Q: An aspartate on one helix of this target, the antibiotic biosynthesis monooxygenase from Sphingomonadales, sits among the lysine, alanine and leucine side chains of an 88-residue minibinder.

The target is: MTYARIGIFETDGAPVQPVLALFRDRVVARFGALSGFLGYQAFTATDDRRFVGISYWSSLEALEASAEVALQAREDAADLGAQTVGEPLITREGFDTRMVPGAP

The starting binder is: SKVVEKYVKKIKKATPEEIAEVLEEFVKENLEIVKNNDFEPILEVAKAAKEKAKEKGLDPNKYAGVFGSYIFQARQGEEIKIDYDALR

This is the structural model for those sequences.
């Protein structure tokens, strides 16, 4: 079963791309040092002001154990001008069509 | 590091008007740190600027955003331009 933490970040006018780089080049490695980490996915919104980050975990326990790393990541993002939008969404069970040839 | 100490010192001495100027100088004079995503010194400088802004009764999040904008512009090879009046 795959569990995910979904976070949305928003800047107040600044471009969000430095936050994307922060996650790619610093945060993901810190998650990867934790047991149960399965991967990370990130998107910038077309308005260049919002960033969606998704960390994937093999169990809810692993996801919950990663909370301190996630908190530090939010604090680091704030140092580059991005604040979280609401609370992170914790999810389970879903599907991913990117791995299916010919999916819409 | 010596780079972080230099800019933290400059920020500690800065007037409110000088904070953004020191951040701009950091990015322009240290392009390799910025382009290589060496976030340790970047985040330490950001923290110093936010602390200074807070000390002066200014919005620390605006200065973090200005710094992020400078970093983005430098990485794109663009001329750094900020509306200094927006920070007043």
């Amino acid at each position: 079963m795959t569990y995910a933490r979904i976070g949305i970040f928003e800047t107040d006018g600044a471009p969000v791309q430095p936050v994307l780089a922060l996650f790619r080049d610093r945060v993901v490695a810190r998650f990867g040092a934790l047991s149960g980490f399965l991967g990370y996915q990130a998107f910038t919104a077309t308005d260049d002001r919002r960033f969606v980050g998704i960390s994937y975990w093999s169990s809810l326990e692993a996801l919950e154990a990663s909370a301190e790393v996630a908190l530090q990541a939010r604090e680091d993002a704030a140092d580059l001008g991005a604040q979280t939008v609401g609370e992170p969404l914790i999810t389970r069970e879903g599907f991913d069509t990117r791995m299916v040839p010919g999916a819409p | 590091s010596k780079v972080v100490e230099k800019y933290v010192k400059k920020i500690k001495k800065a007037t409110p008007e000088e904070i953004a100027e020191v951040l701009e100088e950091f990015v322009k004079e240290n392009l390799e740190i910025v382009k290589n995503n060496d976030f340790e010194p970047i985040l330490e400088v950001a923290k110093a600027a936010k602390e200074k802004a807070k000390e002066k009764g200014l919005d620390p999040n605006k200065y973090a955003g200005v710094f992020g904008s400078y970093i983005f512009q430098a990485r794109q090879g663009e001329e750094i331009k900020i509306d200094y009046d927006a920070l007043r």

How do they meet?

A: That aspartate is target D79, which lies against binder helices 4 and 5. Helix 4 also reaches target A21, L22 and R26, while helix 5 covers target P15 and P18. All structures and binding effects here are predicted by computation, and none is measured.

Q: With that binder as the baseline, what comes of A to E at position 46, K to Y at 47 and G to T at 65?

A: Predicted affinity falls sharply. Binder A46 rests against target D79, K47 forms a salt bridge with it, and G65 grazes target A14, L80 and G81. The variant has no reliable pose, but losing a positive charge and adding a negative one beside an aspartate plausibly hurts.

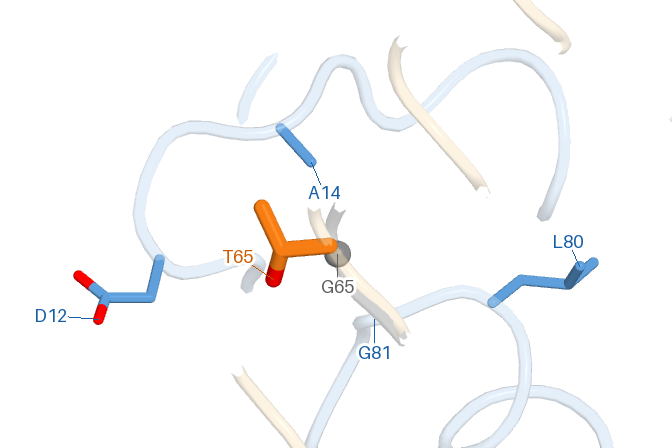
G to T at position 65, overlaid on the baseline pose, with the old residue gray, the new one orange and target D12, A14, L80 and G81 blue. Only one of the repeated predictions is pictured each time, with dashes for its possible hydrogen bonds; the text goes by what most predictions agree on, which may be fewer bonds.

Q: What about F to E at position 39 with A to K at 64?

A: The pair is predicted to be strongly deleterious. Binder F39 lies against target A21, L22, R26 and L80, and A64 against target D79. The new contacts are uncertain, but glutamate may suit that largely nonpolar patch poorly, and lysine may not fit where alanine does.

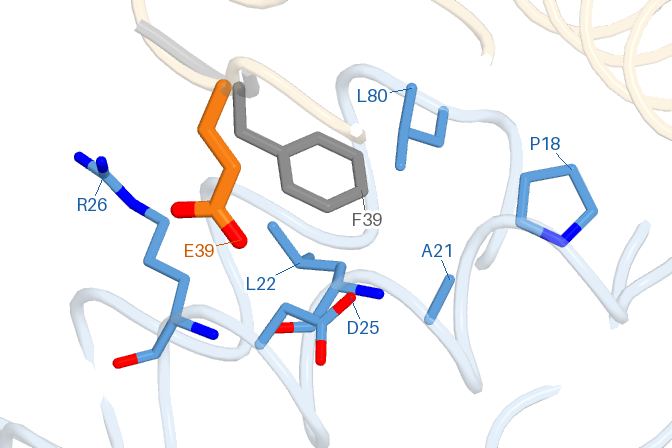
F to E at position 39, overlaid on the baseline pose near target A21, L22, R26 and L80.

Q: And K to L at position 50 with A to M at 64?

A: Computed binding goes far down, with no dependable placement. Leucine cannot keep the salt bridge from binder K50 to target D79, and methionine may crowd that same aspartate. Either could be responsible.

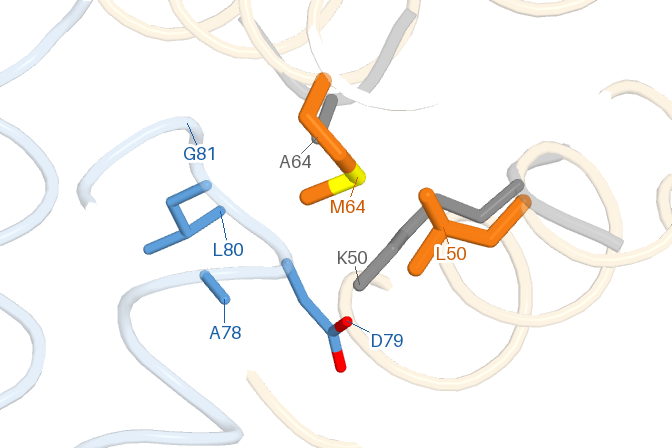
K to L at position 50 and A to M at 64, overlaid on the baseline pose near target D79 and L80.

Q: How does E to A at position 40 fare with A to R at 46?

A: It comes out far behind in the prediction, and its pose is unresolved. Alanine gives up the salt bridge from binder E40 to target R26. Arginine complements the charge of target D79, but may be too large for the space binder A46 occupies.

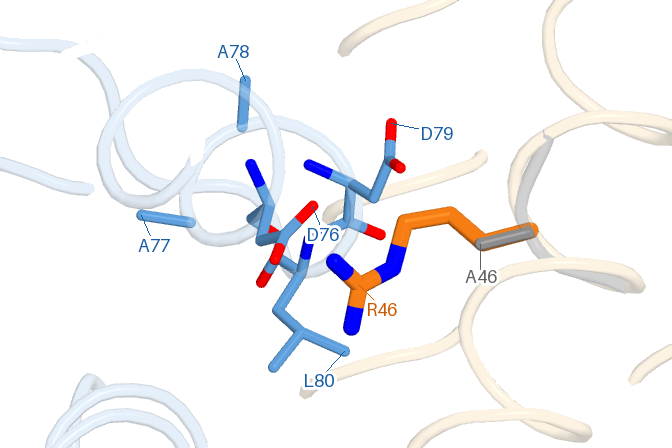
A to R at position 46, overlaid on the baseline pose near target D76, D79 and L80.

Q: What happens with K to R at positions 47 and 50, plus F to H at 72?

A: Predicted affinity rises, and this variant becomes the baseline. Both arginines keep the salt bridges to target D79, and binder R50 also reaches target A78. Binder H72 covers target P15, Q17 and P18 as phenylalanine does. Elsewhere, binder N37 loses its packing against target D25, and binder R75 is no longer close to the like-charged target R24. Arginine's broad charged group may suit the aspartate, but no substitution can be credited alone.

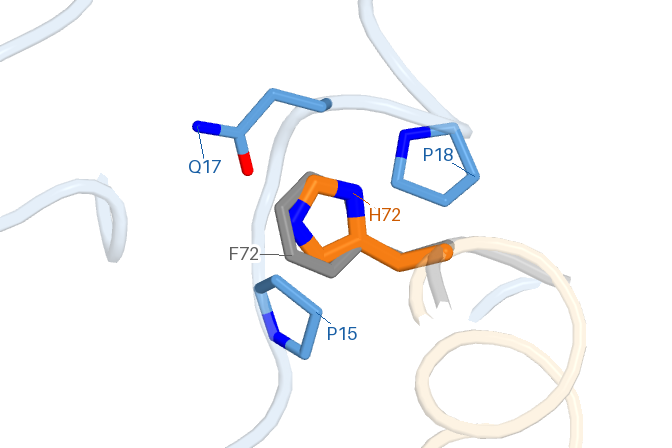
F to H at position 72, beside target P15, Q17 and P18.

Q: What about A to G at position 64, S to T at 69 and I to V at 71?

A: This variant comes out behind in the prediction. Binder G64 trades packing against target D79 for a backbone-to-backbone hydrogen bond with target G81. Binder position 69 still only brushes target A14 and P15, and V71 still meets target P18. These contacts do not clearly explain the loss.

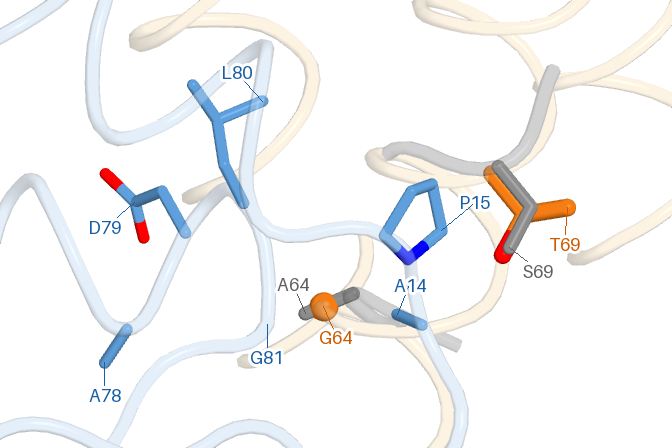
A to G at position 64 and S to T at 69, with target A14, P15, D79 and G81.

Q: And L to Y at position 43 with A to Q at 46?

A: Predicted affinity falls steeply. Binder L43 nestles among target L22, R26, D76 and D79, with A46 also against that aspartate. No trustworthy pose emerges, but both replacements are larger, so crowding is a reasonable inference.

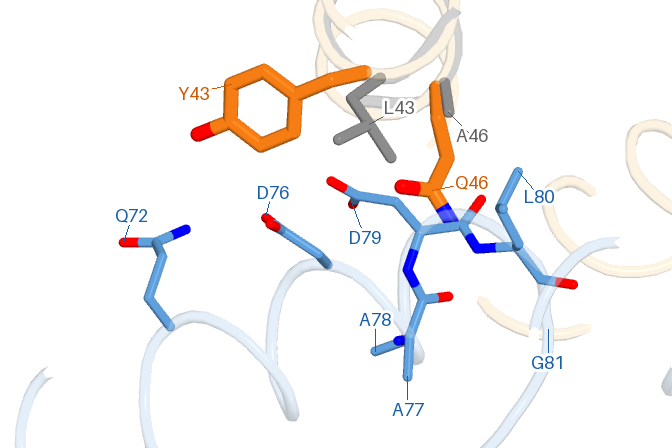
L to Y at position 43 and A to Q at 46, overlaid on the baseline pose near target D76, D79 and L80.

Q: What does I to E at position 71 do alongside R to V at 75?

A: Computed binding goes down a long way, leaving no credible pose. Binder I71 sits against target P18, whereas R75 only skims target Q17, P18 and A21. A charge against the nonpolar proline ring may be costly, though valine, a poor helix former, could contribute.

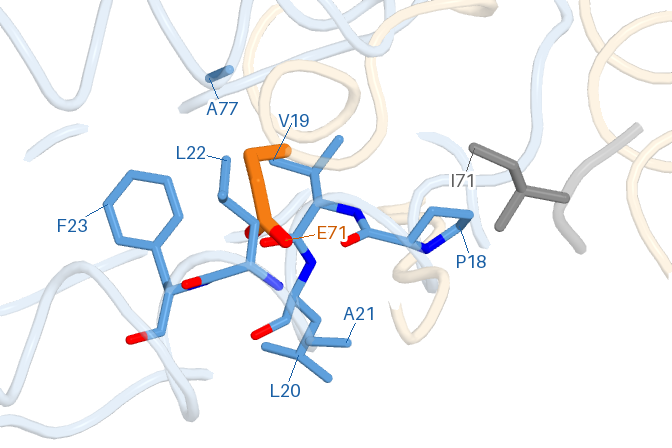
I to E at position 71, overlaid on the baseline pose near target P18, A21 and L22.

Q: How about S to T at position 69 with Y to L at 70?

A: The pair is predicted to be beneficial, and both substitutions join the baseline. Binder T69, like serine, only brushes target A14 and P15, and position 70 has no lasting target contact before or after. Binder R75 is also near target R24 again. The contacts do not explain the gain, which might arise within the binder.

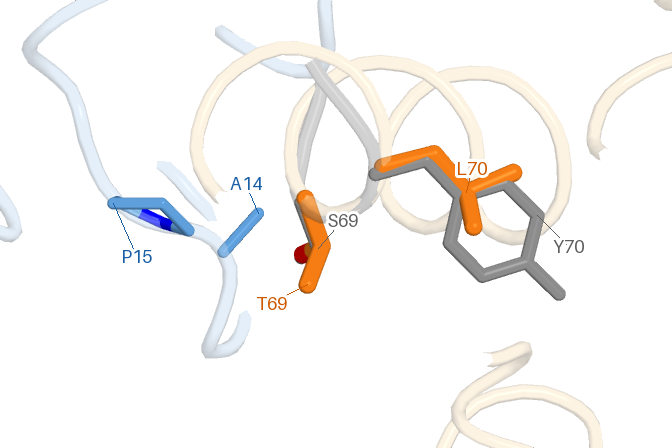
S to T at position 69 and Y to L at 70, with target A14 and P15.

Q: What follows from A to L at position 46, N to S at 61 and R to L at 75?

A: Predicted affinity falls greatly, and the binder cannot be placed reliably. Leucine at 46 may crowd target D79, and serine may be too short to keep binder N61's hydrogen bond to target Q83. Any relief from removing the positive charge near target R24 does not compensate.

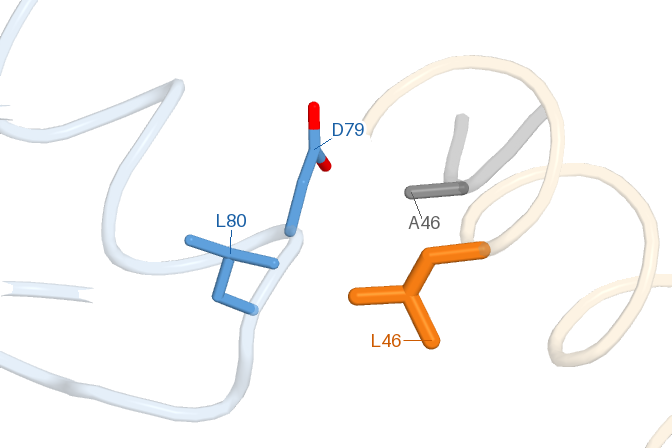
A to L at position 46, beside target D79 and L80.

Q: And R to L at position 75 with F to A at 39?

A: That comes out far behind in the prediction. Binder A39 keeps target R26 but loses A21, L22 and L80, while L75 makes no stable contact. Binder E40 and L43 also lose target R26. New contacts, from binder N37 to the backbone of target A21 and from binder F67 to target L80, do not make up for this. The missing aromatic ring is the likelier cause.

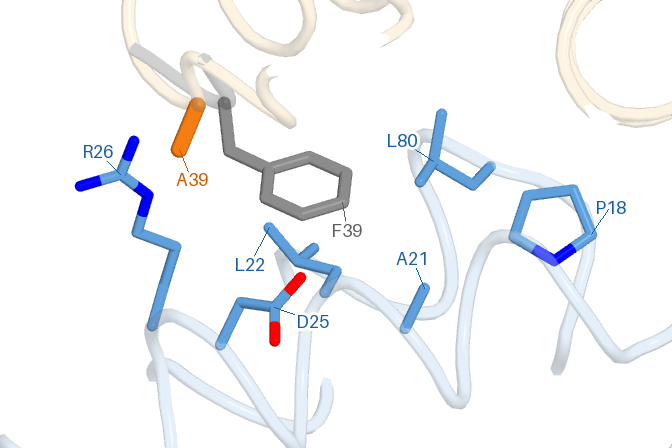
F to A at position 39, with target A21, L22, R26 and L80.

Q: What about A to G at position 64 and I to V at 71 on this baseline?

A: They are predicted to be neutral, so the baseline stays. Binder G64 again exchanges target D79 for the G81 backbone, and V71 keeps target P18. Binder N61 gains packing against target Q83, and F67 takes over from F39 against target L80. This variant differs from the earlier one with G64 and V71 only by leucine at 70, which suggests that leucine helps.

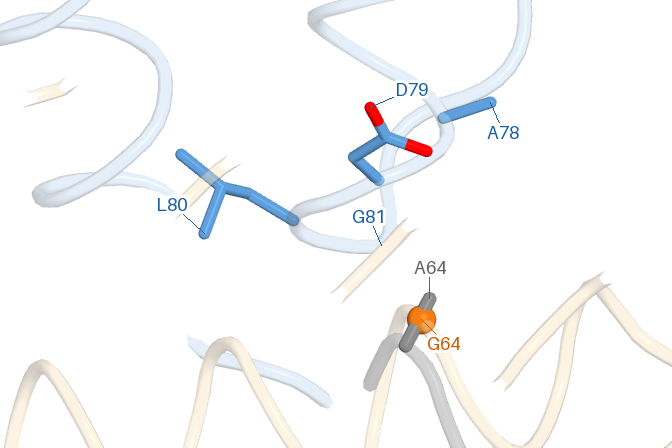
A to G at position 64, beside target D79, L80 and G81.

Q: How does R to Y at position 50 fare with N to Y at 61?

A: It is predicted to be severely deleterious. Binder R50 touches target A78 and pairs with D79, while binder N61 hydrogen-bonds to target Q83. The new arrangement is uncertain, but tyrosine cannot form the salt bridge, and the rings may fit poorly.

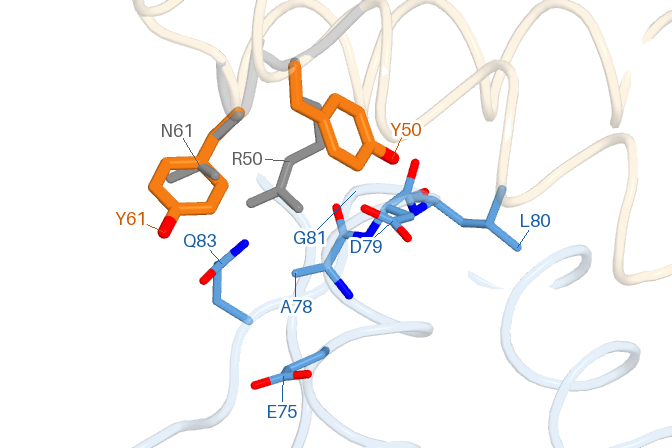
R to Y at position 50 and N to Y at 61, overlaid on the baseline pose near target A78, D79 and Q83.

Q: What of A to G at positions 46 and 64, with D to S at 85?

A: Computed binding stays about level, and the baseline is kept. Binder G46 retains only a light touch on target D79, G64 bonds to target G81 instead, and loop position 85 remains without lasting contact. Added packing by binder N61 on target Q83 and binder F67 on target L80 may offset the lost methyl groups.

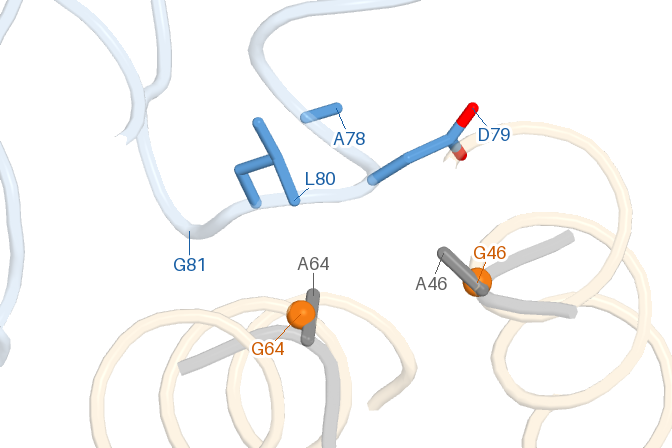
A to G at positions 46 and 64, around target D79, L80 and G81.

Q: And R to Y at position 47 with N to V at 61?

A: Predicted affinity falls heavily, with no settled pose. In this baseline, binder R47 only grazes target D79, though its charge may still help. Valine's side chain cannot replace binder N61's hydrogen bond to target Q83. The two effects cannot be separated.

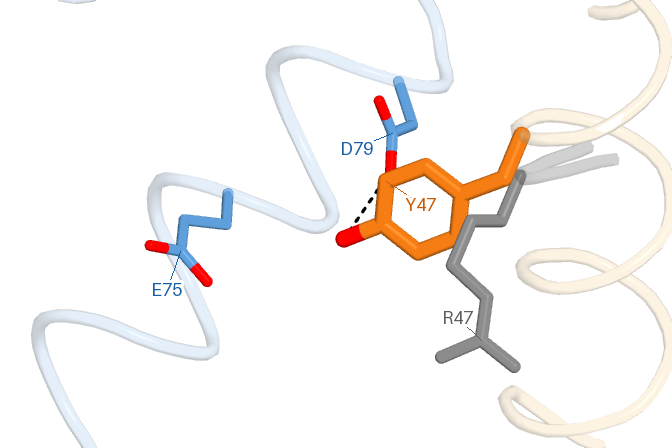
R to Y at position 47, with target E75 and D79.

Q: What about I to V at position 71, Y to W at 84 and D to S at 85?

A: The set is predicted to be neutral and is not carried forward. Binder V71 still meets target P18, and loop positions 84 and 85 make no persistent contact either way. Binder N61, F67 and T69 gain packing against target Q83, L80 and P15, respectively, without evident benefit.

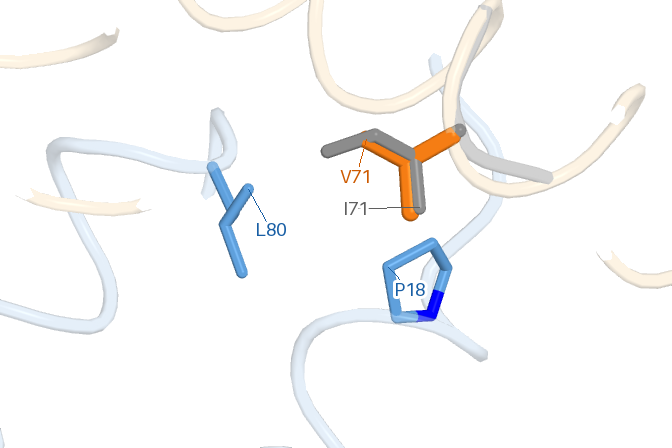
I to V at position 71, with target P18 and L80.

Q: Which design is best overall?

A: The one with K to R at positions 47 and 50, S to T at 69, Y to L at 70 and F to H at 72. It comes out far ahead of the start in the prediction, with a confidently modelled interface.

Its sequence is: SKVVEKYVKKIKKATPEEIAEVLEEFVKENLEIVKNNDFEPILEVARAAREKAKEKGLDPNKYAGVFGTLIHQARQGEEIKIDYDALR

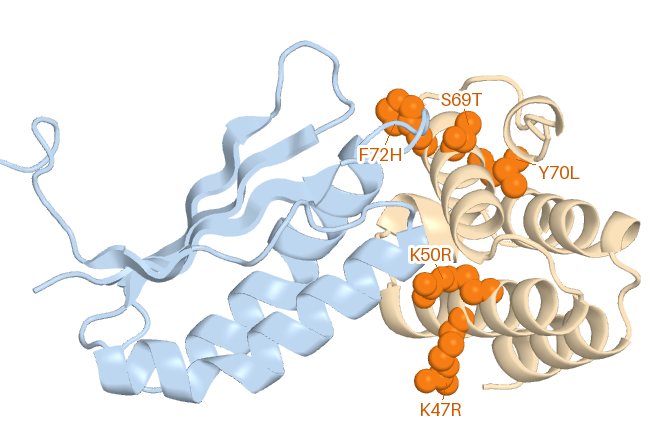
The final complex, with the target pale blue, the binder pale orange and side chains that differ from the start as orange spheres.

Q: What does this target want from a binder?

A: The predictions favor positive charge beside target D79, with arginine at binder positions 50 and 47, and small residues at 46 and 64. They favor binder F39 and L43 on the patch around target L22, E40 opposite target R26, and N61 bonding to target Q83. Against target P18, they accept isoleucine or valine at 71 and histidine at 72, while leucine at 70 appears to help indirectly.

Because the substitutions come in groups, these preferences are inferences. The predictions argue against bulk at 43, 46 or 64, tyrosine in place of the positive charges, loss of F39 or N61, and glutamate at the nonpolar contacts of 39 and 71.